# Editing a nanobody against an EthD family reductase

The target is an EthD family reductase from Chloroflexota.

Target sequence: MKLVALYKKPADPEAFEKRYFEGHAPLMEQVPGLQEMKITRFKRTLAGEGFYMMVEMDFGDKETFNAAMQSQEMAAAGKDVNEFAADILTLMIAK

Starting nanobody, numbered sequentially: QVQLVESGGGVVQPGRSLRLSCAASGSFNLILDMGWYRQAPGKQRELVASIFIGMGITNYADSVKGRFTISRDNSKNTMYLQMNSLKPEDTAVYYCYAFISPSRSTSDDGLEDYWGQGTQVTVSS

Predicted complex (target, then binder):
Amino acid sequence: MKLVALYKKPADPEAFEKRYFEGHAPLMEQVPGLQEMKITRFKRTLAGEGFYMMVEMDFGDKETFNAAMQSQEMAAAGKDVNEFAADILTLMIAK
Amino acid sequence: QVQLVESGGGVVQPGRSLRLSCAASGSFNLILDMGWYRQAPGKQRELVASIFIGMGITNYADSVKGRFTISRDNSKNTMYLQMNSLKPEDTAVYYCYAFISPSRSTSDDGLEDYWGQGTQVTVSS
């Protein structure tokens, strides 16, 4: 099971990148059971609503995902992202 | 099984406030997401507000942003919807919902939806 974050273009992409990779990503890396964090940046929108960045967080099986969702580390990561990206974030659960 | 019980509905004048409560009880391992949908007569059920429990991230329908606030008391398994500046358009049956993630591998169906019975909110013009 995966947690997927889509970010719209931030007002200041340089500041967003710095906050994400220097602050937020280290918090996510502490979440128990996180197996992979895949980051995709988008070059160009061909049709529809455009996005700036996608992050796929793979937790493997349902038990590992459930444990991660209950962790204090996940709560800390959630508090952090809500401070700098709440208005541009779409968050989804994927299989 | 999870049971969701809404309370706090009623009849109010436009511009007034109501606070809805949703109490979750029963046997469950993890609630991932909780929130409120509403349905007016002859309309489809629509999302009003939700909270992703693990990260504490809230989501609101555009029609209620700035007027409604979702909150949760972890110690009571109770969720609240504070509805301020109510309008006649907010008249609907309000349903609490919860998404439950099973802790055991016997189910492949992913998240399961649970719904309350609904509470009527009427904003008289």

Nothing here is measured: all structures and effects on binding are computed predictions.

## Round 1: G54A

G54A adds a methyl group to Gly54 in the binder's CDR2, whose backbone hydrogen-bonds to that of target Ala75. Predicted affinity is higher, and the edit is carried forward.

Ala54 gives up that bond and rests against target Met69. The methyl probably adds hydrophobic contact, and it may also steady the loop, since alanine allows fewer backbone conformations than glycine.

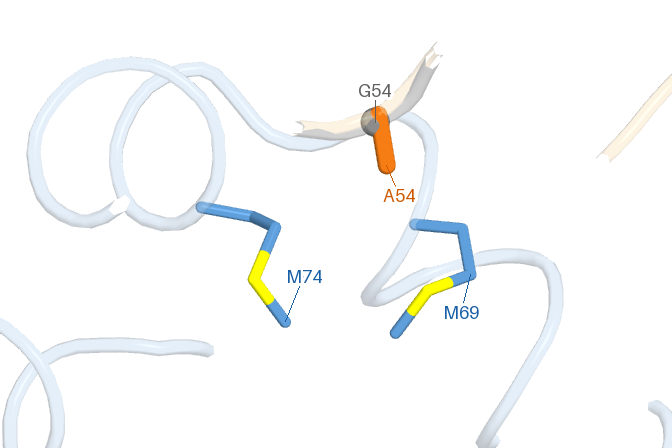
G54A beside target Met69 and Met74, with the old residue gray, the new one orange and target residues blue. Each close-up shows one of several predicted models, with close polar atoms joined by dashes; the text goes by what most predictions agree on, which may be fewer bonds.

## Round 2: L30G

L30G removes a CDR1 side chain that lies against target Asn66, Met69 and Gln70. The calculation disfavors it relative to the best design so far, so Leu30 stays.

Gly30 only grazes Gln70, and binder Ser101 and Gly110 lose hydrogen bonds to target Lys62. A side chain here probably both covers the target helix and helps position the neighboring loop.

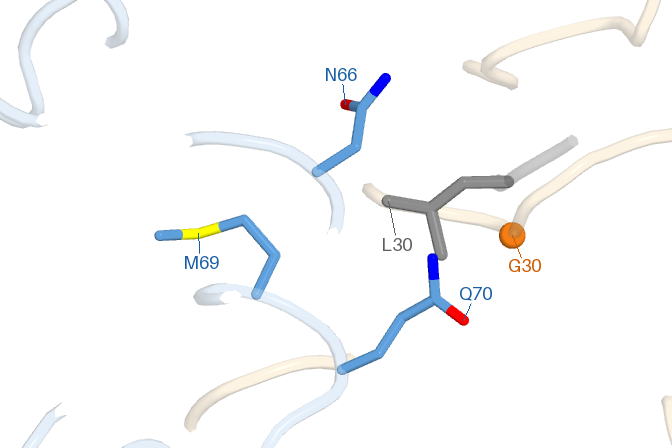
L30G with target Asn66, Met69 and Gln70.

## Round 3: M55N

Met55 in CDR2 nestles against target Met74, Ala77 and Gly78, and M55N replaces it with a short, polar amide. Predicted affinity is far lower, and the edit is dropped.

The binder can no longer be placed reliably, so its new contacts are unknown. Asparagine plausibly lacks the reach and nonpolar character that this patch calls for.

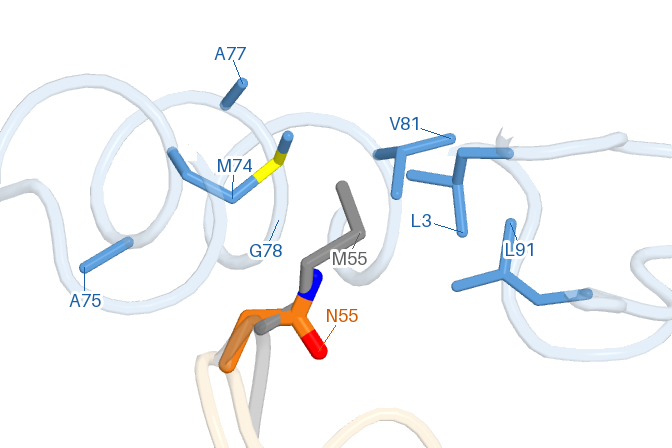
M55N among target residues including Met74, Ala77 and Gly78.

## Round 4: S101D and L111Y

In CDR3, S101D replaces a serine that hydrogen-bonds to target Lys62 and Asn66, and L111Y replaces a leucine touching target Met1. The calculation strongly favors the pair, and both join G54A in the best design so far.

Asp101 forms a salt bridge with Lys62 and retains the bond to Asn66. Tyr111 spreads across target Met1, Lys62 and Phe65 and also hydrogen-bonds to Asn66. Charge pairing and broader packing probably outweigh the loss of binder Gly110's backbone bond to Lys62, although this round cannot divide the credit.

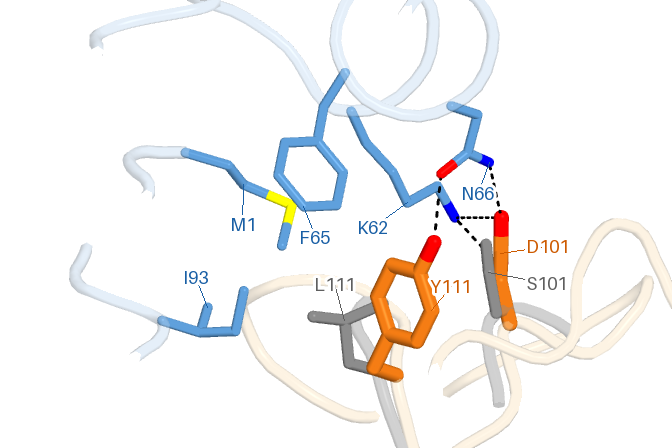
S101D and L111Y with target Met1, Lys62, Phe65 and Asn66.

## Round 5: I100L and D108P

I100L alters a CDR3 residue with no lasting target contact, while D108P replaces an aspartate that brushes target Lys95. Predicted affinity is essentially unchanged, and neither edit is kept.

Neither Leu100 nor Pro108 engages the target steadily, which may explain why even a rigid proline is tolerated.

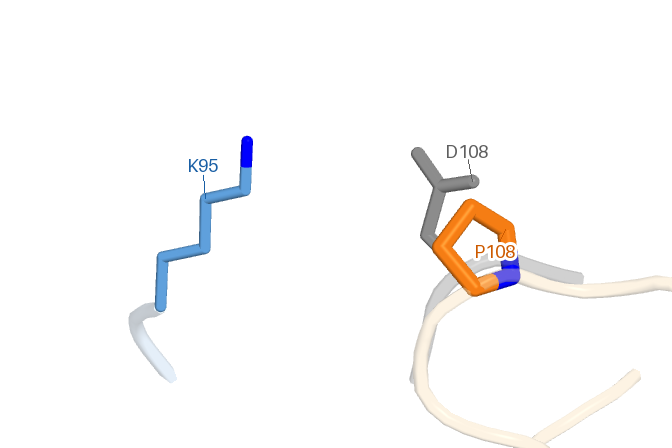
D108P near target Lys95.

## Round 6: L30Q and D109I

L30Q puts an amide where leucine meets target Asn66, Met69 and Gln70. D109I replaces an aspartate in faint contact with target Met1 and Lys62. The calculation shows no clear preference, so the best design so far stands.

Gln30 hydrogen-bonds to Asn66 and Gln70 but leaves Met69, while Ile109 leans on target Lys95. The new contacts may roughly repay the lost packing.

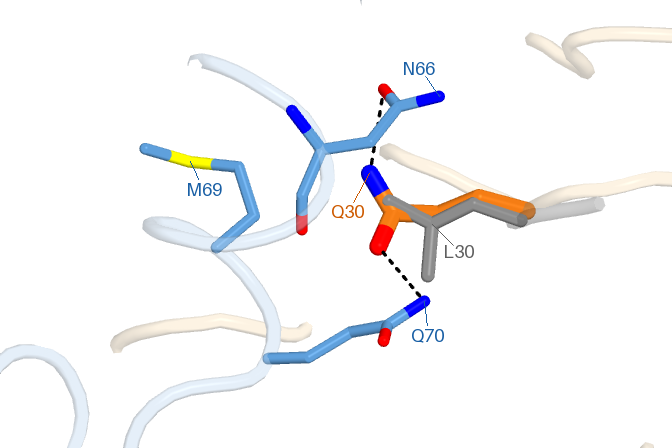
L30Q with target Asn66, Met69 and Gln70.

## Round 7: L32K

L32K introduces a positive charge in CDR1, where Leu32 sits against target Phe65, Met69 and Ile93. The edit is strongly disfavored by the calculation and is discarded.

Lys32 still meets Phe65 and Met69 and gains a hydrogen bond to target Asn66, but it loses Ile93, and binder Leu30 slips off Met69. One hydrogen bond probably cannot pay for drawing a charge out of water into nonpolar surroundings.

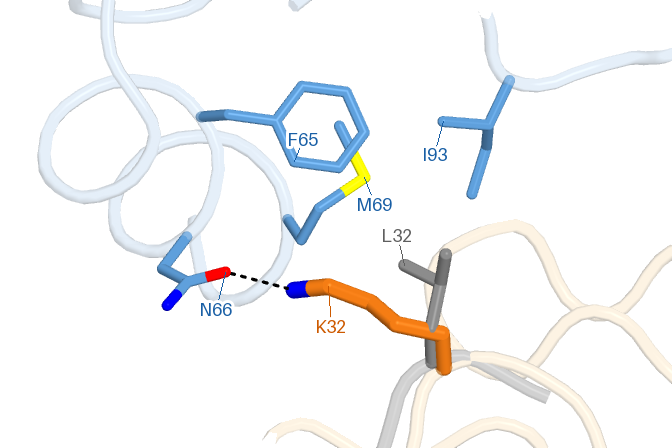
L32K with target Phe65, Asn66, Met69 and Ile93.

## Round 8: A54N

A54N exchanges the methyl touching target Met69 for a larger, polar group. The result is a much lower predicted affinity, and Ala54 remains.

Asn54 contacts Met69 and hydrogen-bonds to its backbone. However, binder Met55 loses target Ala77, and binder Gly56 loses its backbone bond to target Asn82. Accommodating asparagine seems to displace the adjoining part of CDR2.

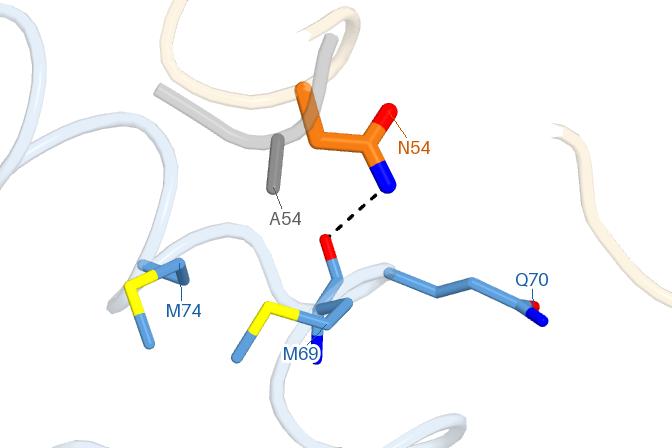
A54N with target Met69, Gln70 and Met74.

## Round 9: D101E and Y111R

D101E lengthens the acid that engages target Lys62 and Asn66. Y111R replaces the tyrosine that meets both of these as well as target Met1 and Phe65. Predicted affinity is lower, and the pair is set aside.

Glu101 keeps the salt bridge but not the hydrogen bond to Asn66. Arg111 finds no stable partner, and binder Leu32 loses target Ile93. The cost could come from the longer acid, the missing ring, or a positive charge near Lys62.

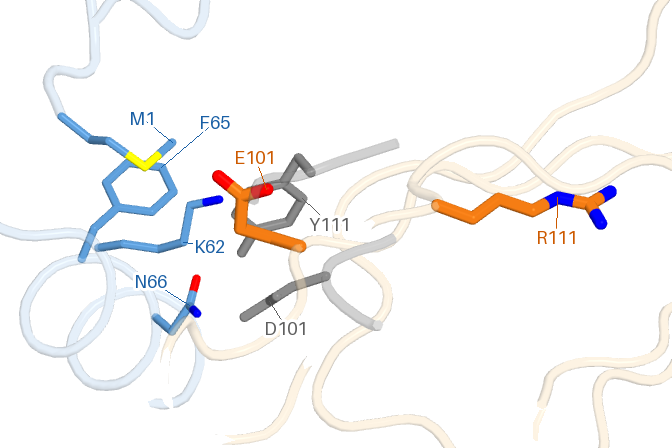
D101E and Y111R with target Met1, Lys62, Phe65 and Asn66.

## Round 10: F52I and D109E

F52I removes a CDR2 ring spanning target Leu3, Met69 and Leu91, and D109E extends the aspartate that skims target Met1 and Lys62. The calculation disfavors the combination, which is not retained.

Ile52 reaches only Leu91, and Glu109 has no lasting contact. Binder Met55 trades target Ala77 for Leu91, while target Asn82 gains contact with binder Ile57 and loses its bond to Gly56. The loop is probably settling around a smaller side chain, though F52I is not tested alone.

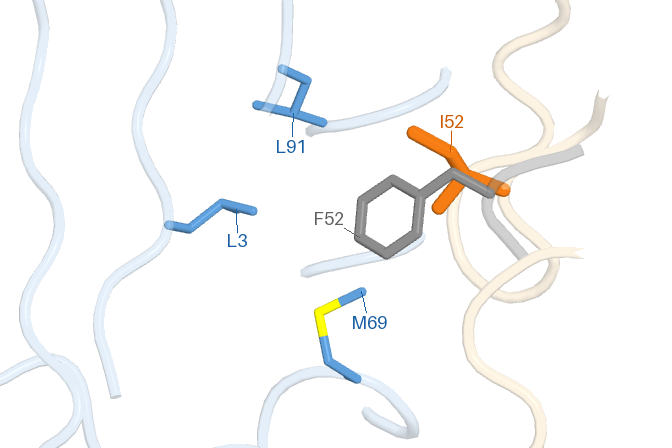
F52I with target Leu3, Met69 and Leu91.

## Round 11: A54G and D101S

A54G and D101S restore two starting residues, removing the methyl on target Met69 and the carboxylate at target Lys62 and Asn66. Predicted affinity is far lower, so Ala54 and Asp101 stay.

Gly54 and Ser101 make only glancing contacts, and binder Gly56 loses its bond to target Asn82. Tyr111 apparently cannot sustain the interface without at least one of the replaced residues.

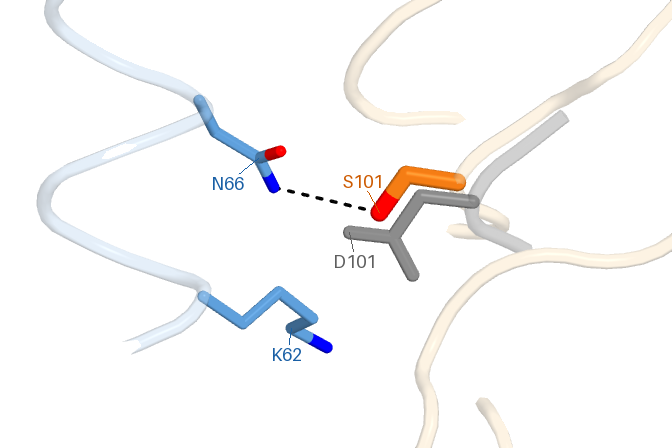
D101S with target Lys62 and Asn66.

## Round 12: I53T and D108P

I53T changes a CDR2 residue lacking steady target contact, and D108P again replaces the aspartate brushing target Lys95. The calculation rates the pair level with the best design so far, and neither is adopted.

Thr53 and Pro108 form no persistent contacts. Binder Gly56's bond to target Asn82 disappears here too, suggesting that its loss alone does not explain the earlier declines.

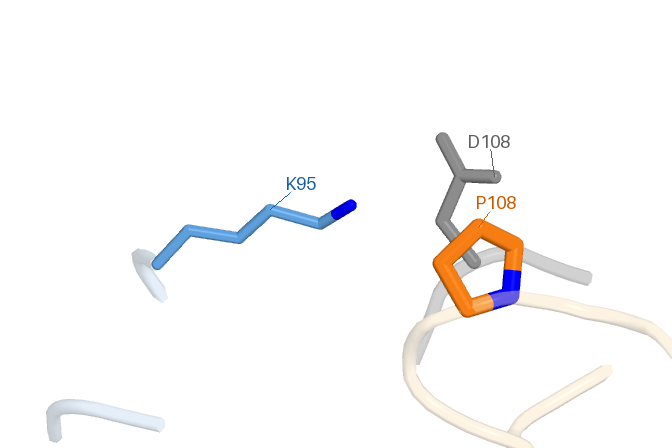
D108P beside target Lys95.

## Round 13: D108Y

D108Y places a large aromatic group where aspartate just reaches target Lys95. Predicted affinity holds about steady, and Asp108 is retained.

Tyr108 finds no regular partner, so its ring probably has little opportunity to contribute.

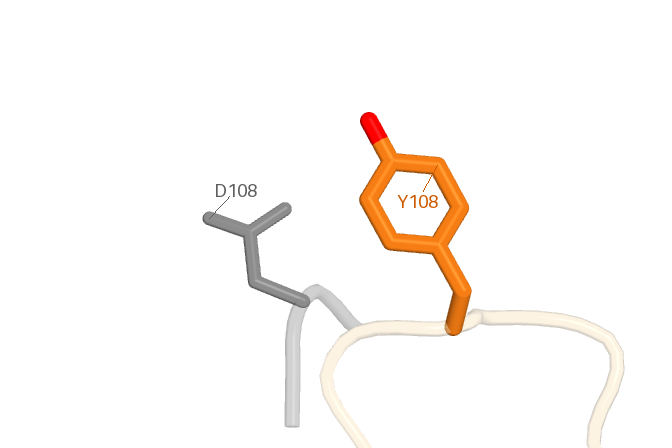
D108Y, with the old binder laid onto the new pose and no target residue close enough to draw.

## Round 14: M55R and D109Y

M55R puts a charge where methionine meets target Met74, Ala77 and Gly78. D109Y replaces the aspartate lightly touching target Met1 and Lys62. Together they are strongly disfavored by the calculation, and both are dropped.

Arg55 holds no steady contact, and Tyr109 merely grazes Lys62. Binder Leu30 also loses target Met69, and binder Tyr111 loses Lys62. Given round 3, the likelier cause is M55R: arginine has ample length, but this patch seems to need a nonpolar tip.

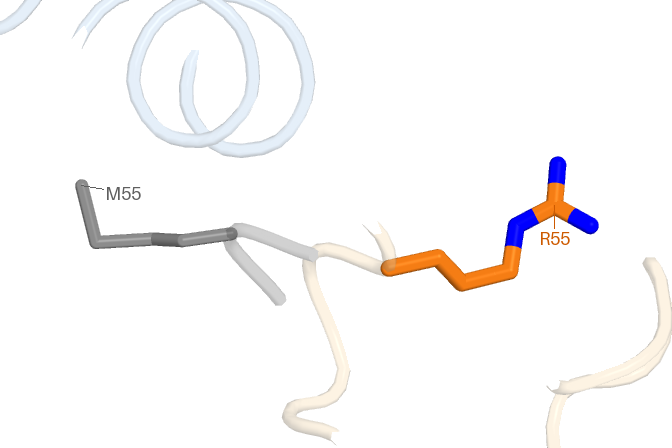
M55R, with the old binder laid onto the new pose and no target residue near enough to show.

## Round 15: L32F and G110E

L32F enlarges the side chain on target Phe65, Met69 and Ile93, while G110E adds an acid where glycine skirts target Lys62. Predicted affinity comes out lower, leaving the best design so far in place.

Phe32 keeps all three partners, Glu110 has no stable one, and binder Leu30 loses Met69. The ring may crowd its neighbor, or CDR3 may accommodate glutamate poorly. The contacts do not settle which.

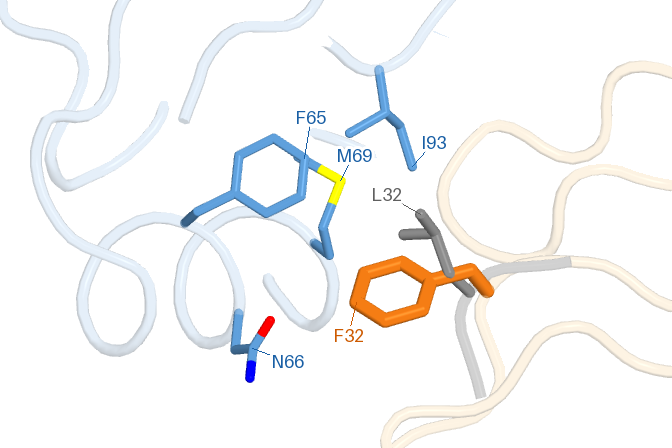
L32F with target Phe65, Asn66, Met69 and Ile93.

## Round 16: G110D

G110D alone replaces the glycine at the edge of target Lys62. The calculation finds little difference, and Gly110 stays.

Asp110 remains in marginal contact and forms no salt bridge. Tolerance of this acid hints that L32F causes the decline in round 15, although aspartate and glutamate need not behave alike.

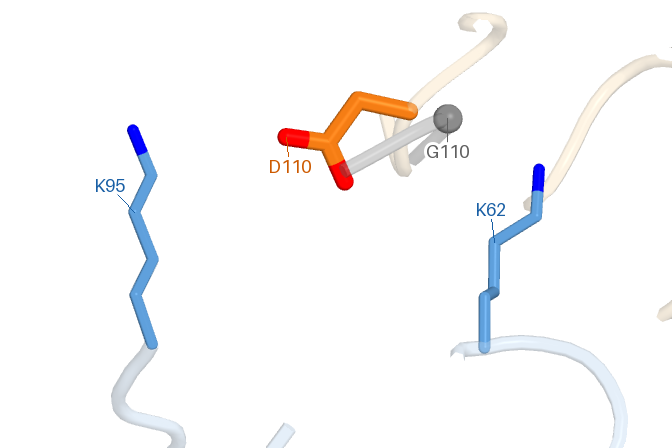
G110D with target Lys62 and Lys95.

## Round 17: L30I and Y111F

L30I reshapes the side chain on target Asn66, Met69 and Gln70. Y111F removes the hydroxyl from the tyrosine that contacts target Met1, Lys62 and Phe65 and hydrogen-bonds to Asn66. Predicted affinity is about the same, and neither edit is carried forward.

Ile30 preserves leucine's contacts, while Phe111 keeps only Met1 and Phe65. Unless the edits offset each other, the ring probably matters more than its hydroxyl.

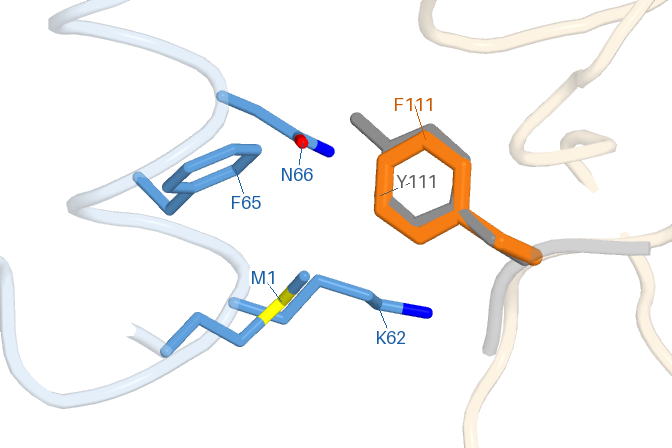
Y111F with target Met1, Lys62, Phe65 and Asn66.

## The final design: G54A, S101D and L111Y

The best design overall comes from round 4. Its predicted affinity is far higher than that of the starting nanobody, and its interface is modelled with confidence.

Final sequence: QVQLVESGGGVVQPGRSLRLSCAASGSFNLILDMGWYRQAPGKQRELVASIFIAMGITNYADSVKGRFTISRDNSKNTMYLQMNSLKPEDTAVYYCYAFIDPSRSTSDDGYEDYWGQGTQVTVSS

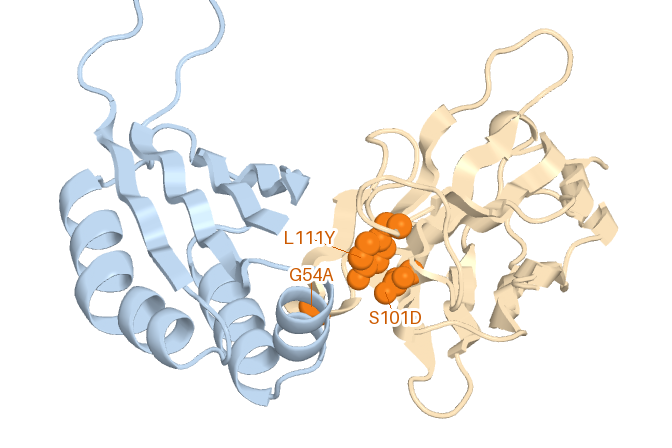
The final complex, with the target pale blue, the binder pale orange and side chains that differ from the start as orange spheres.

## What this target wants from a binder

The predictions favor nonpolar packing around target Phe65 and Met69, supplied by binder Leu30, Leu32, Phe52 and a compact Ala54, with Met55 covering target Met74, Ala77 and Gly78. Beside this patch, they favor a short acid at binder position 101, pairing with target Lys62 and Asn66, together with an aromatic ring at 111 against target Met1 and Phe65.

They argue against charge at binder positions 32 and 55, asparagine at 54 or 55, and glycine at 30, although isoleucine and glutamine appear acceptable there. Paired edits also caution against enlarging Leu32, shrinking Phe52 or placing arginine at 111. Positions 53, 100 and 108 to 110 touch the target little and accept some substitutions, but none brings a predicted gain. A new hydrogen bond is not expected to help when it disturbs the surrounding packing.